Shaping a nanobody against a Trichomonas vaginalis DUF3447 protein

The target is a DUF3447 domain-containing protein from Trichomonas vaginalis, or possibly one domain of it, and the binder is a nanobody (VHH).

Target sequence: MSECLKYHDPNQVCMEHAIISHNIDFVTFLMNEYKLDISLYHCTVFKNLESFYVYFDQTNDINTCFAYSLKFNVTSLFEYFFSLGADIKAKNDCQQTALHCAADNNSKEMAEFLISHGANVNKKR

Starting nanobody: QVQLVETGGGLVQPGGSLRLSCTASGFIIRKQMLTWYRQAPGKQRELVAVIRPFSSKTNYTDSVRGRFTISRDNTKNMVYLQMNSLKPEDTAVYYCNVLDQGSWGQGTQVTVSS

Predicted structure:
Amino acid sequence: MSECLKYHDPNQVCMEHAIISHNIDFVTFLMNEYKLDISLYHCTVFKNLESFYVYFDQTNDINTCFAYSLKFNVTSLFEYFFSLGADIKAKNDCQQTALHCAADNNSKEMAEFLISHGANVNKKR
Amino acid sequence: QVQLVETGGGLVQPGGSLRLSCTASGFIIRKQMLTWYRQAPGKQRELVAVIRPFSSKTNYTDSVRGRFTISRDNTKNMVYLQMNSLKPEDTAVYYCNVLDQGSWGQGTQVTVSS
């Protein structure tokens, strides 16, 4: 499958290739058998939601996953993480708040959701 | 390619129970965040229950917590919603979905009425 297995022990490059190729069975194999980390960056760039969900299920890192979820532009994903107590001020890897990402993605549904649930709690926008 | 079909709705009296079923095709549910949503007349669709792919941990909206149970059967590729102690405010069309799926099935009508 991946050229990485030709060298006996897979590394993080193998995991990145698994995410890029959307090979969820290989992603879970690498995670479970070799304890390799799922890269959220690669999940967002290559639109790999299945691997993103595996990361969340494994880590339970609500705030990090909420911040990265902004890159997927899926309103139901926001609602889910918010229902779990996500910090609405969490910033993604570009140092953008959820409200900035909603504006950049022209997602009025996400912006309305964020405002209605306290995106302006500090009232500095 | 991905298809989710809801069944099991009906008319029940307050305090009754129903079990909704959702048959998935075109994907393996084990690796997905699976959901039930509902939409009451004149209201927006709301998230009711979620079940995680590997740990099977669940989360529920407050109005159904303790009364509804989401579950999955990975061998049959199905997801379920057991609804107990039903109330008139549970009346809605119920939809199953994956958390990121943009298209919806027909849903199944649940009506709680005396």

Residues are numbered sequentially along each chain, not by an antibody scheme. Every structure and outcome here is computed, with designs judged at their modelled interface and nothing measured.

The starting design sits against a mostly helical surface. In CDR1, Lys31 touches the target's Ile24, and Met33 meets its Tyr53 and Tyr80. CDR2 gathers around the target's Asp57, while Leu99 in CDR3 lies against its Ser76, Leu77 and Tyr80. Each round makes substitutions in the parent sequence, the best nanobody so far, and is compared with it.

Round 1. What happens with glutamine in place of Arg52? This CDR2 arginine rests on the target's Phe56 and Asp57 and hydrogen-bonds to its Asn60. Result: The substitution is predicted to be neutral, and the parent stays. Glutamine keeps the Phe56 contact and bonds to Asp57 instead of Asn60, suggesting that a positive charge is not essential here.

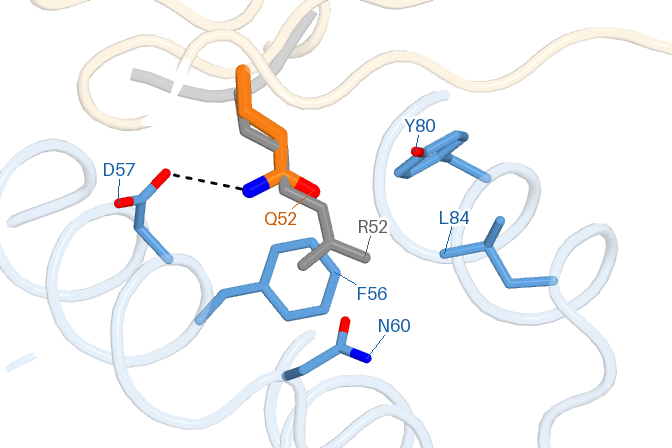
Glutamine in place of Arg52 near the target's Phe56, Asp57 and Asn60, with the old side chain gray, the new one orange and target residues blue. The close-ups each come from a single predicted structure, whose polar contacts are dashed; a bond that most other predictions lack is treated as absent in the text.

Round 2. How does methionine fare in place of Gln32? This CDR1 glutamine only grazes the target's Glu50 and Tyr53. Result: The predicted effect is negative, so glutamine remains. Methionine settles against Tyr53, but an added contact need not be a gain. A long, greasy side chain may be a poor neighbour for the acidic Glu50.

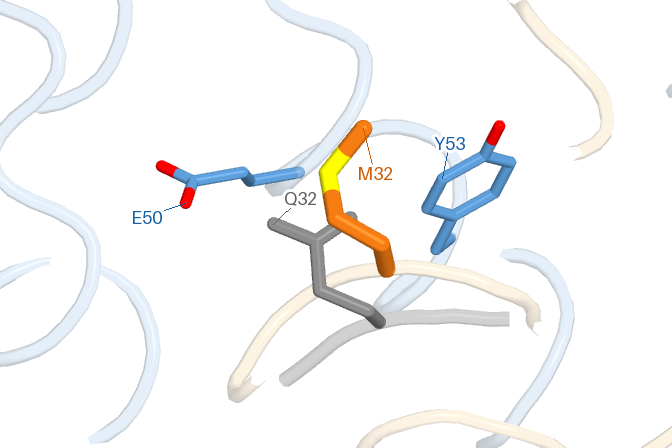
Methionine in place of Gln32, with the target's Glu50 and Tyr53.

Round 3. What about serine in place of Asp100? The aspartate, in CDR3, leans on the target's Leu49. Result: This is predicted to be harmless, though not enough to replace the parent. Serine gives up Leu49, hydrogen-bonds to the target's Tyr53 and makes a backbone hydrogen bond with its Ser76. The acidic group appears dispensable.

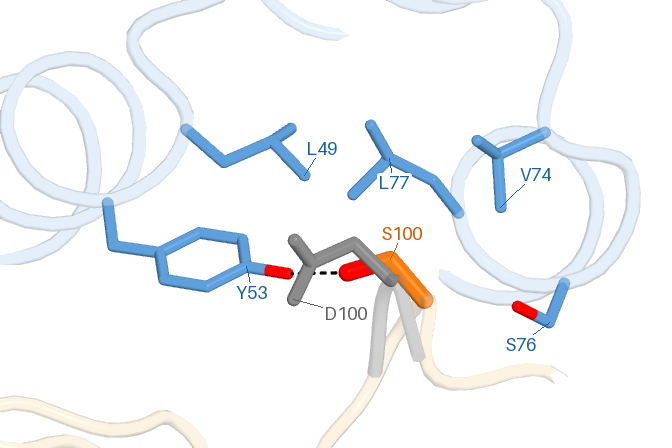
Serine in place of Asp100, with the target's Leu49, Tyr53 and Ser76.

Round 4. What does valine do in place of Met33? This CDR1 methionine touches two target rings, Tyr53 and Tyr80. Result: Valine is predicted to be harmful and is dropped. It reaches only Tyr53. A short, branched side chain probably cannot span two rings as the long, flexible methionine does.

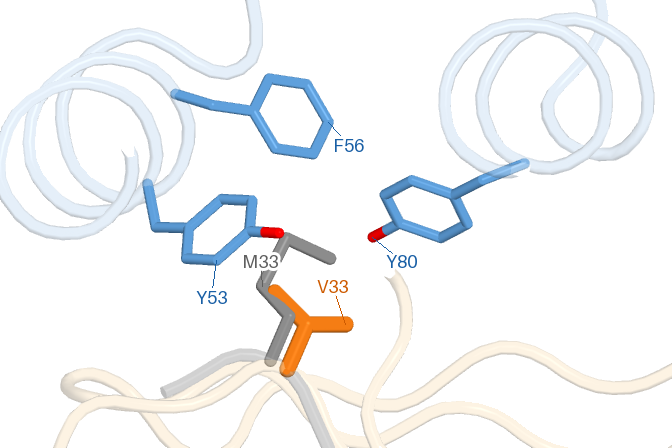
Valine in place of Met33, with the target's Tyr53, Phe56 and Tyr80.

Round 5. How does the design respond to proline in place of Leu99? The CDR3 leucine nestles against the target's Ser76, Leu77 and Tyr80, with a backbone hydrogen bond to Ser76. Result: The substitution is predicted to be deleterious, and leucine stays. Proline loses Tyr80 and the hydrogen bond, plausibly because it is shorter and has no backbone NH. A new bond from the nanobody's Tyr37 to the target's Glu79 does not compensate.

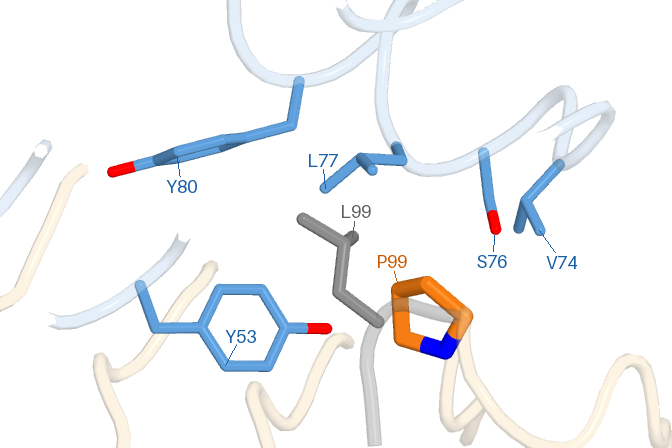
Proline in place of Leu99, with the target's Ser76, Leu77 and Tyr80.

Round 6. What follows from glycine in place of Ser56? This CDR2 serine has no lasting contact with the target. Result: The predicted effect is neutral, leaving the parent unchanged. Glycine makes no lasting contact either, so this side chain seems to contribute little.

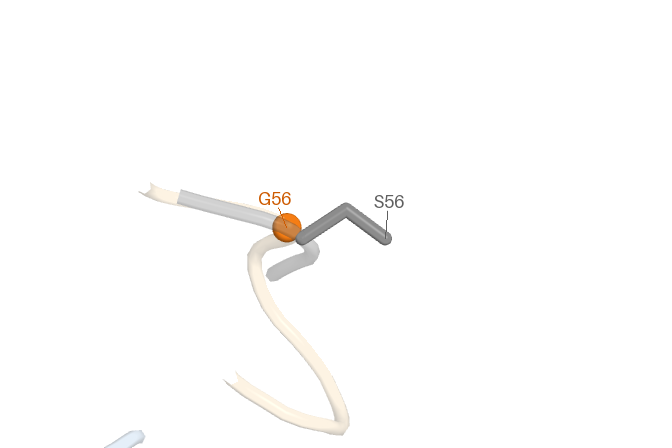
Glycine in place of Ser56, with no target residue near enough to be drawn.

Round 7. What happens with glutamine in place of Val50? The valine, in CDR2, sits against the target's Tyr80. Result: Glutamine is predicted to be very harmful and is rejected. The nanobody can no longer be placed reliably on the target, so there are no new contacts to read. A longer, polar side chain probably disrupts a snug hydrophobic fit against the ring.

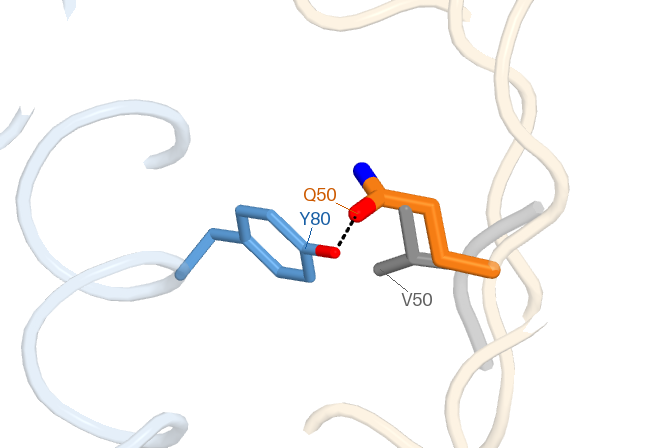
Glutamine in place of Val50, with the target's Tyr80.

Round 8. What comes of glycine in place of Arg52 together with tyrosine in place of Phe54? In CDR2, Arg52 contacts the target's Phe56, Asp57 and Asn60, while Phe54 touches its Val54 and makes a backbone hydrogen bond with Asp57. Result: The predicted effect is strongly negative, and neither is kept. No convincing bound arrangement emerges. Removing the side chain at 52 may leave a gap, but the tyrosine could be equally responsible.

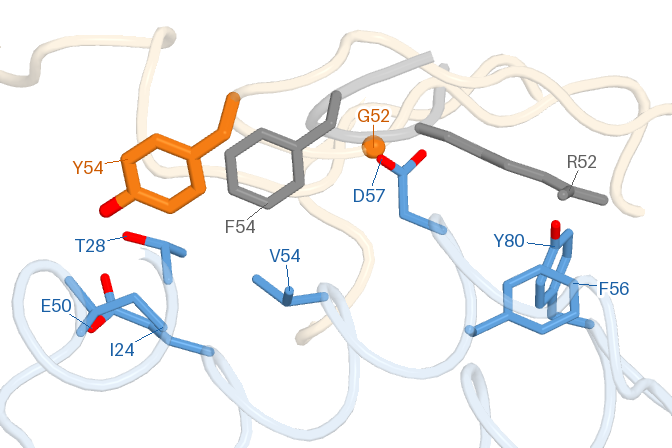
Glycine in place of Arg52 and tyrosine in place of Phe54, with the target's Val54, Phe56 and Asp57.

Round 9. How does alanine fare in place of Phe54? Here the CDR2 ring that touches the target's Val54 is changed alone. Result: Alanine is predicted to be neutral, so the parent stands. The Val54 contact disappears, while the backbone bond with the target's Asp57 survives. The ring apparently offers little net benefit.

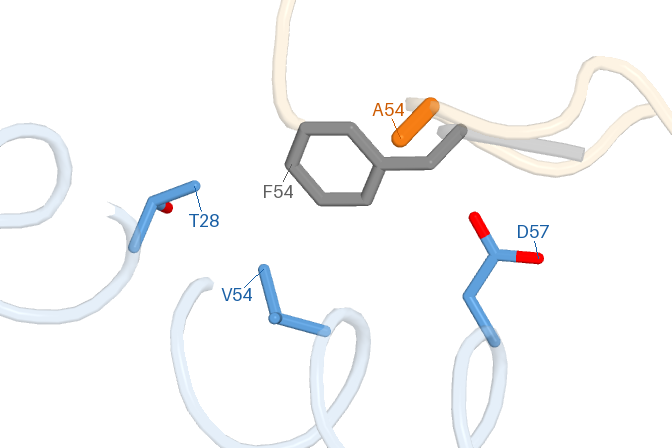
Alanine in place of Phe54, with the target's Thr28, Val54 and Asp57.

Round 10. What about tryptophan in place of Phe54, plus valine in place of Asn59? These CDR2 residues touch the target's Val54 and Leu84, respectively. Result: The pair is predicted to be highly deleterious and is discarded. The model finds no dependable way to seat the nanobody. Tryptophan may be too bulky, though its effect cannot be separated from that of valine.

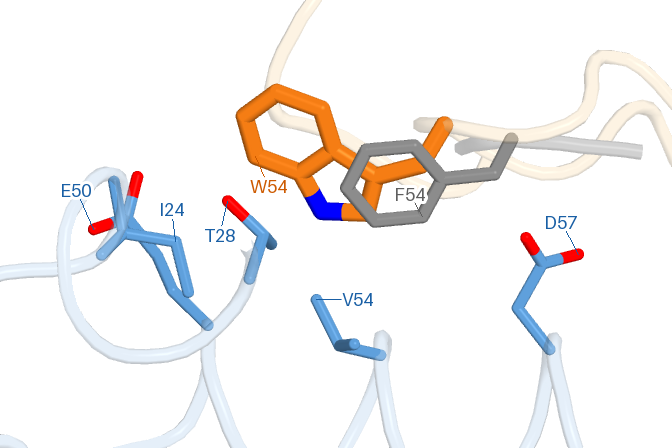
Tryptophan in place of Phe54, with the target's Thr28, Val54 and Asp57.

Round 11. What does leucine do in place of Phe54? The parent's phenylalanine still rests on the target's Val54, with a backbone bond to its Asp57. Result: Leucine is predicted to be beneficial and enters the parent sequence. It preserves both contacts, and the nanobody's Asn59 now touches the target's Tyr80. Asp100 also gains a bond to the target's Tyr53, but that appears in neutral rounds too. Leucine may simply fit best, reaching Val54 where alanine cannot, without a ring's bulk.

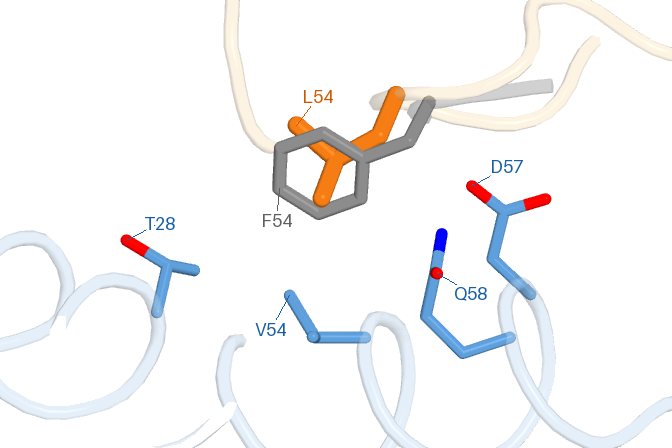
Leucine in place of Phe54, with the target's Val54, Asp57 and Gln58.

Round 12. What follows from alanine in place of Met33 and serine in place of Leu99? Both original residues touch the target's Tyr80, with Met33 also on its Tyr53 and Leu99 on its Ser76 and Leu77. Result: A large negative effect is predicted, and the parent is retained. The complex has no trustworthy arrangement. The blame cannot be divided, but stripping hydrophobic bulk from both positions echoes the losses in rounds 4 and 5.

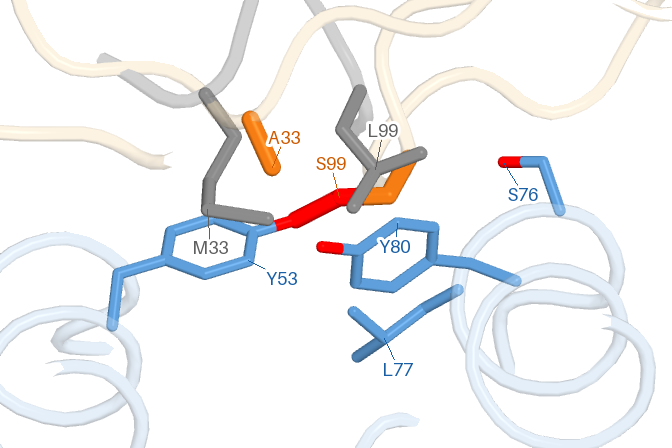
Alanine in place of Met33 and serine in place of Leu99, with the target's Tyr53, Leu77 and Tyr80.

Round 13. How does the design respond to leucine in place of Asp100? In the current parent, this CDR3 aspartate touches the target's Leu49 and Tyr53, bonding to Tyr53 through both side chain and backbone. Result: The substitution is predicted to be harmful and goes no further. Leucine touches the target's Leu49, Tyr53 and Val74 but loses the hydrogen bonds, and the nanobody's Gln101 leaves the target's Ser76. Its bulk may push the loop out of position.

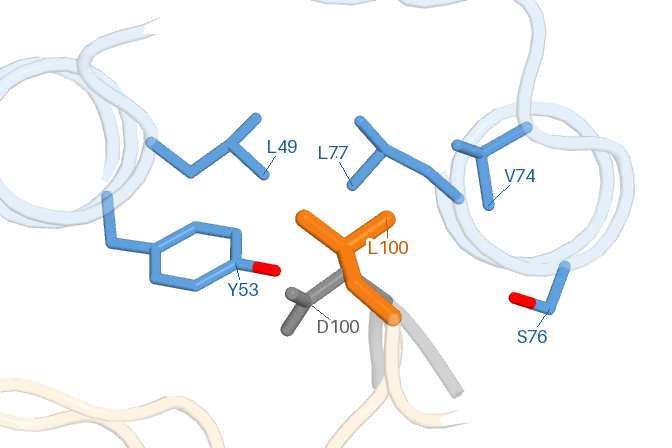
Leucine in place of Asp100, with the target's Leu49, Tyr53 and Val74.

Round 14. What comes of serine in place of Ile28 alongside glycine in place of Asp100? Ile28, in CDR1, has no consistent target contact, while Asp100 touches the target's Leu49 and bonds to its Tyr53. Result: The predicted effect is positive, and both join the parent sequence. Ser28 skims the target's Glu50, and Gly100 only brushes its Tyr53, Val74 and Ser76. The nanobody's Gln32 now rests on Glu50, and Leu99 switches its backbone bond from Ser76 to Tyr53. Glycine may let CDR3 resettle, but neither substitution can be credited alone.

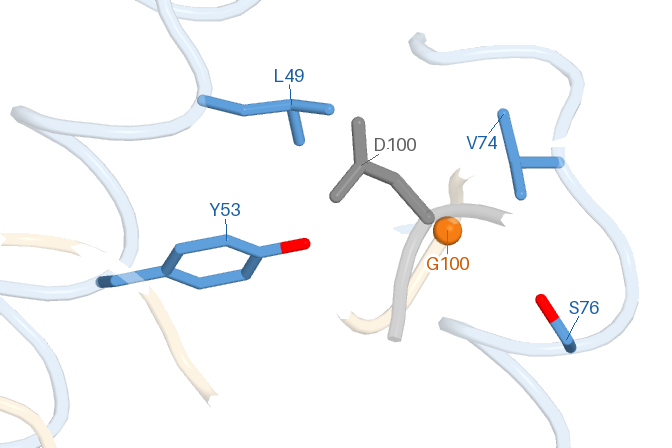
Glycine in place of Asp100, with the target's Leu49, Tyr53, Val74 and Ser76.

Round 15. What happens with threonine in place of Gly100? The CDR3 glycine lies in faint contact with the target's Tyr53, Val74 and Ser76. Result: Threonine is predicted to be deleterious, so glycine stays. It reaches the target's Leu49, but the nanobody's Leu99 stops packing against Tyr53, and Gln32 against Glu50. A branched side chain here seems to disturb more useful contacts nearby.

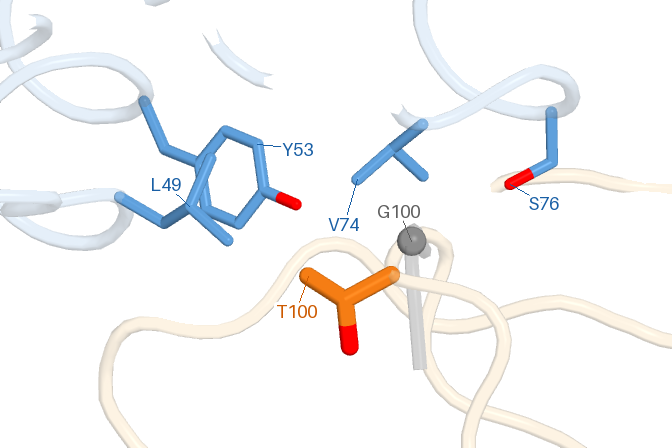
Threonine in place of Gly100, with the target's Leu49, Tyr53 and Val74.

Round 16. What about alanine in place of Lys31 with proline in place of Gln32? In CDR1, Lys31 now touches the target's Ile24, Thr28, Glu50 and Val54 and forms a salt bridge with its Asp25. Gln32 hydrogen-bonds to Glu50. Result: Together they are predicted to be harmless, but are not adopted. Alanine keeps only Ile24 and Glu50, and proline makes just glancing contact with the target's Glu50 and Tyr53. The contacts do not explain why losing so much costs so little.

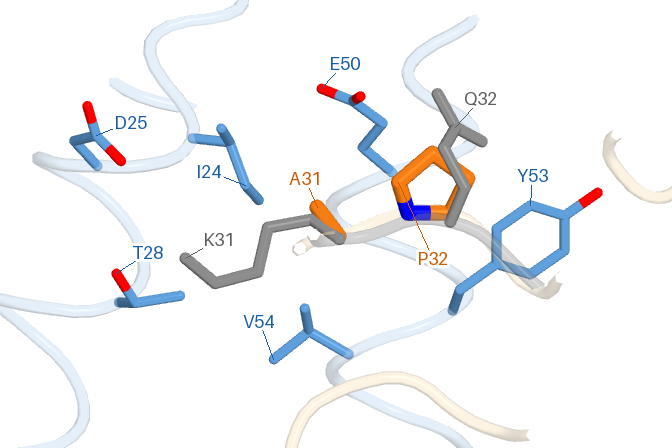
Alanine in place of Lys31 and proline in place of Gln32, with the target's Ile24, Asp25 and Glu50.

Round 17. How does isoleucine fare in place of both Arg52 and Leu54? Arg52 contacts the target's Phe56, Asp57 and Asn60, while Leu54 touches its Val54 and Gln58 and makes a backbone bond with Asp57. Result: The pair is predicted to be severely harmful and is set aside. No reliable placement is found. Branching next to the backbone may strain CDR2, or position 52 may need a polar tip, and this round cannot tell which.

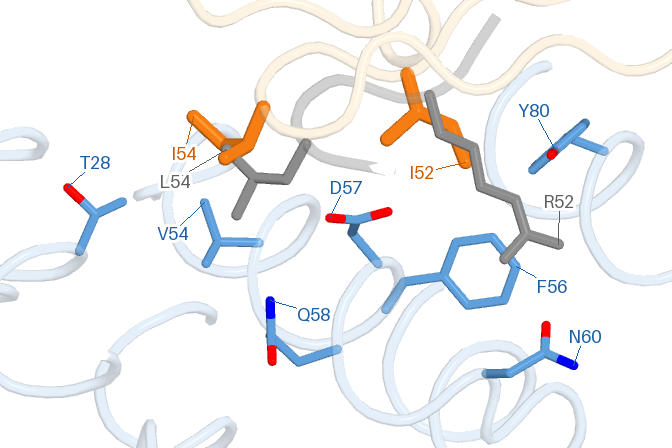
Isoleucine in place of Arg52 and Leu54, with the target's Val54, Phe56, Asp57 and Asn60.

Round 18. What does tyrosine do in place of Lys31? The CDR1 lysine lies along the target's Ile24, Thr28, Glu50 and Val54, with a salt bridge to its Asp25. Result: Tyrosine is predicted to be helpful and is carried into the parent sequence. It keeps Ile24, Thr28 and Glu50 and hydrogen-bonds to Asp25. A broad ring with a polar tip probably suits this partly greasy, partly acidic patch, and the salt bridge appears expendable.

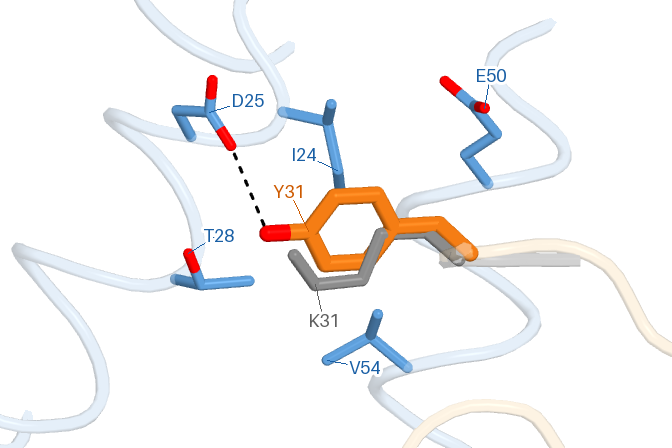
Tyrosine in place of Lys31, with the target's Ile24, Asp25, Thr28 and Glu50.

Round 19. What follows from glutamate in place of Leu54 and tyrosine in place of Leu99? Leu54 touches the target's Val54 and has a backbone bond with its Asp57. Leu99 sits among the target's Tyr53, Leu77 and Tyr80, with a backbone bond to Tyr53. Result: The predicted effect is sharply negative, and both leucines stay. The model yields no credible complex. Glutamate could be repelled by Asp57, or tyrosine could crowd the target's rings, or both.

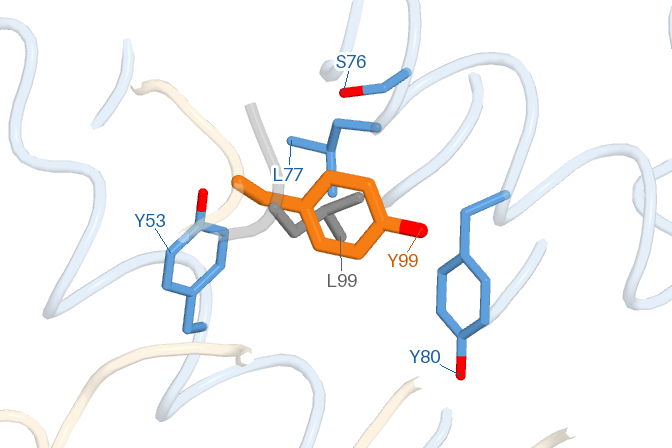
Glutamate or leucine aside, this view shows tyrosine in place of Leu99, with the target's Tyr53, Leu77 and Tyr80.

The best design overall comes from round 18 and carries serine in place of Ile28, tyrosine in place of Lys31, leucine in place of Phe54 and glycine in place of Asp100. It is predicted to be far better than the start, with moderate confidence in the modelled interface.

Final nanobody: QVQLVETGGGLVQPGGSLRLSCTASGFSIRYQMLTWYRQAPGKQRELVAVIRPLSSKTNYTDSVRGRFTISRDNTKNMVYLQMNSLKPEDTAVYYCNVLGQGSWGQGTQVTVSS

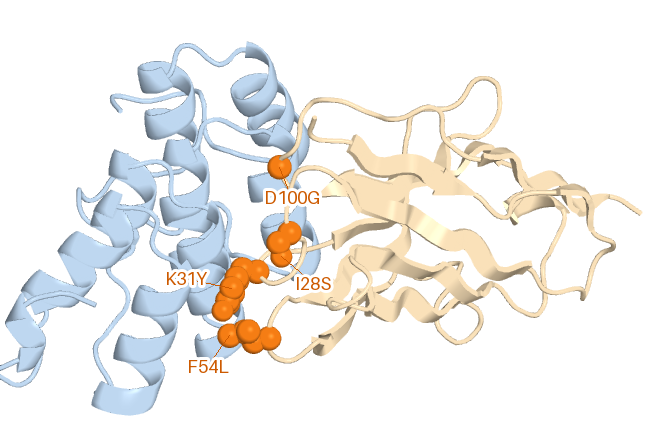
The whole final complex, with the target pale blue, the nanobody pale orange and side chains that differ from the start as orange spheres.

What does this target want from a binder? The predictions favor hydrophobic cover for its Tyr53, Leu77 and Tyr80, supplied by a long methionine at nanobody position 33, a compact valine at 50 and leucine at 99. Around the target's Asp57, they favor hydrogen bonds from CDR2, including those of Ser55, with arginine or glutamine at 52 and leucine at 54. Tyrosine at 31 suits the target's Ile24 and Asp25, and Gln32 bonds to its Glu50. Glycine is preferred at 100, though it arrives together with Ser28.

The predictions argue against valine at 33, glutamine at 50, proline at 99, methionine at 32, and leucine or threonine at 100. Tyrosine, tryptophan, isoleucine and glutamate at 54 also warrant caution, although each fares badly only as part of a pair.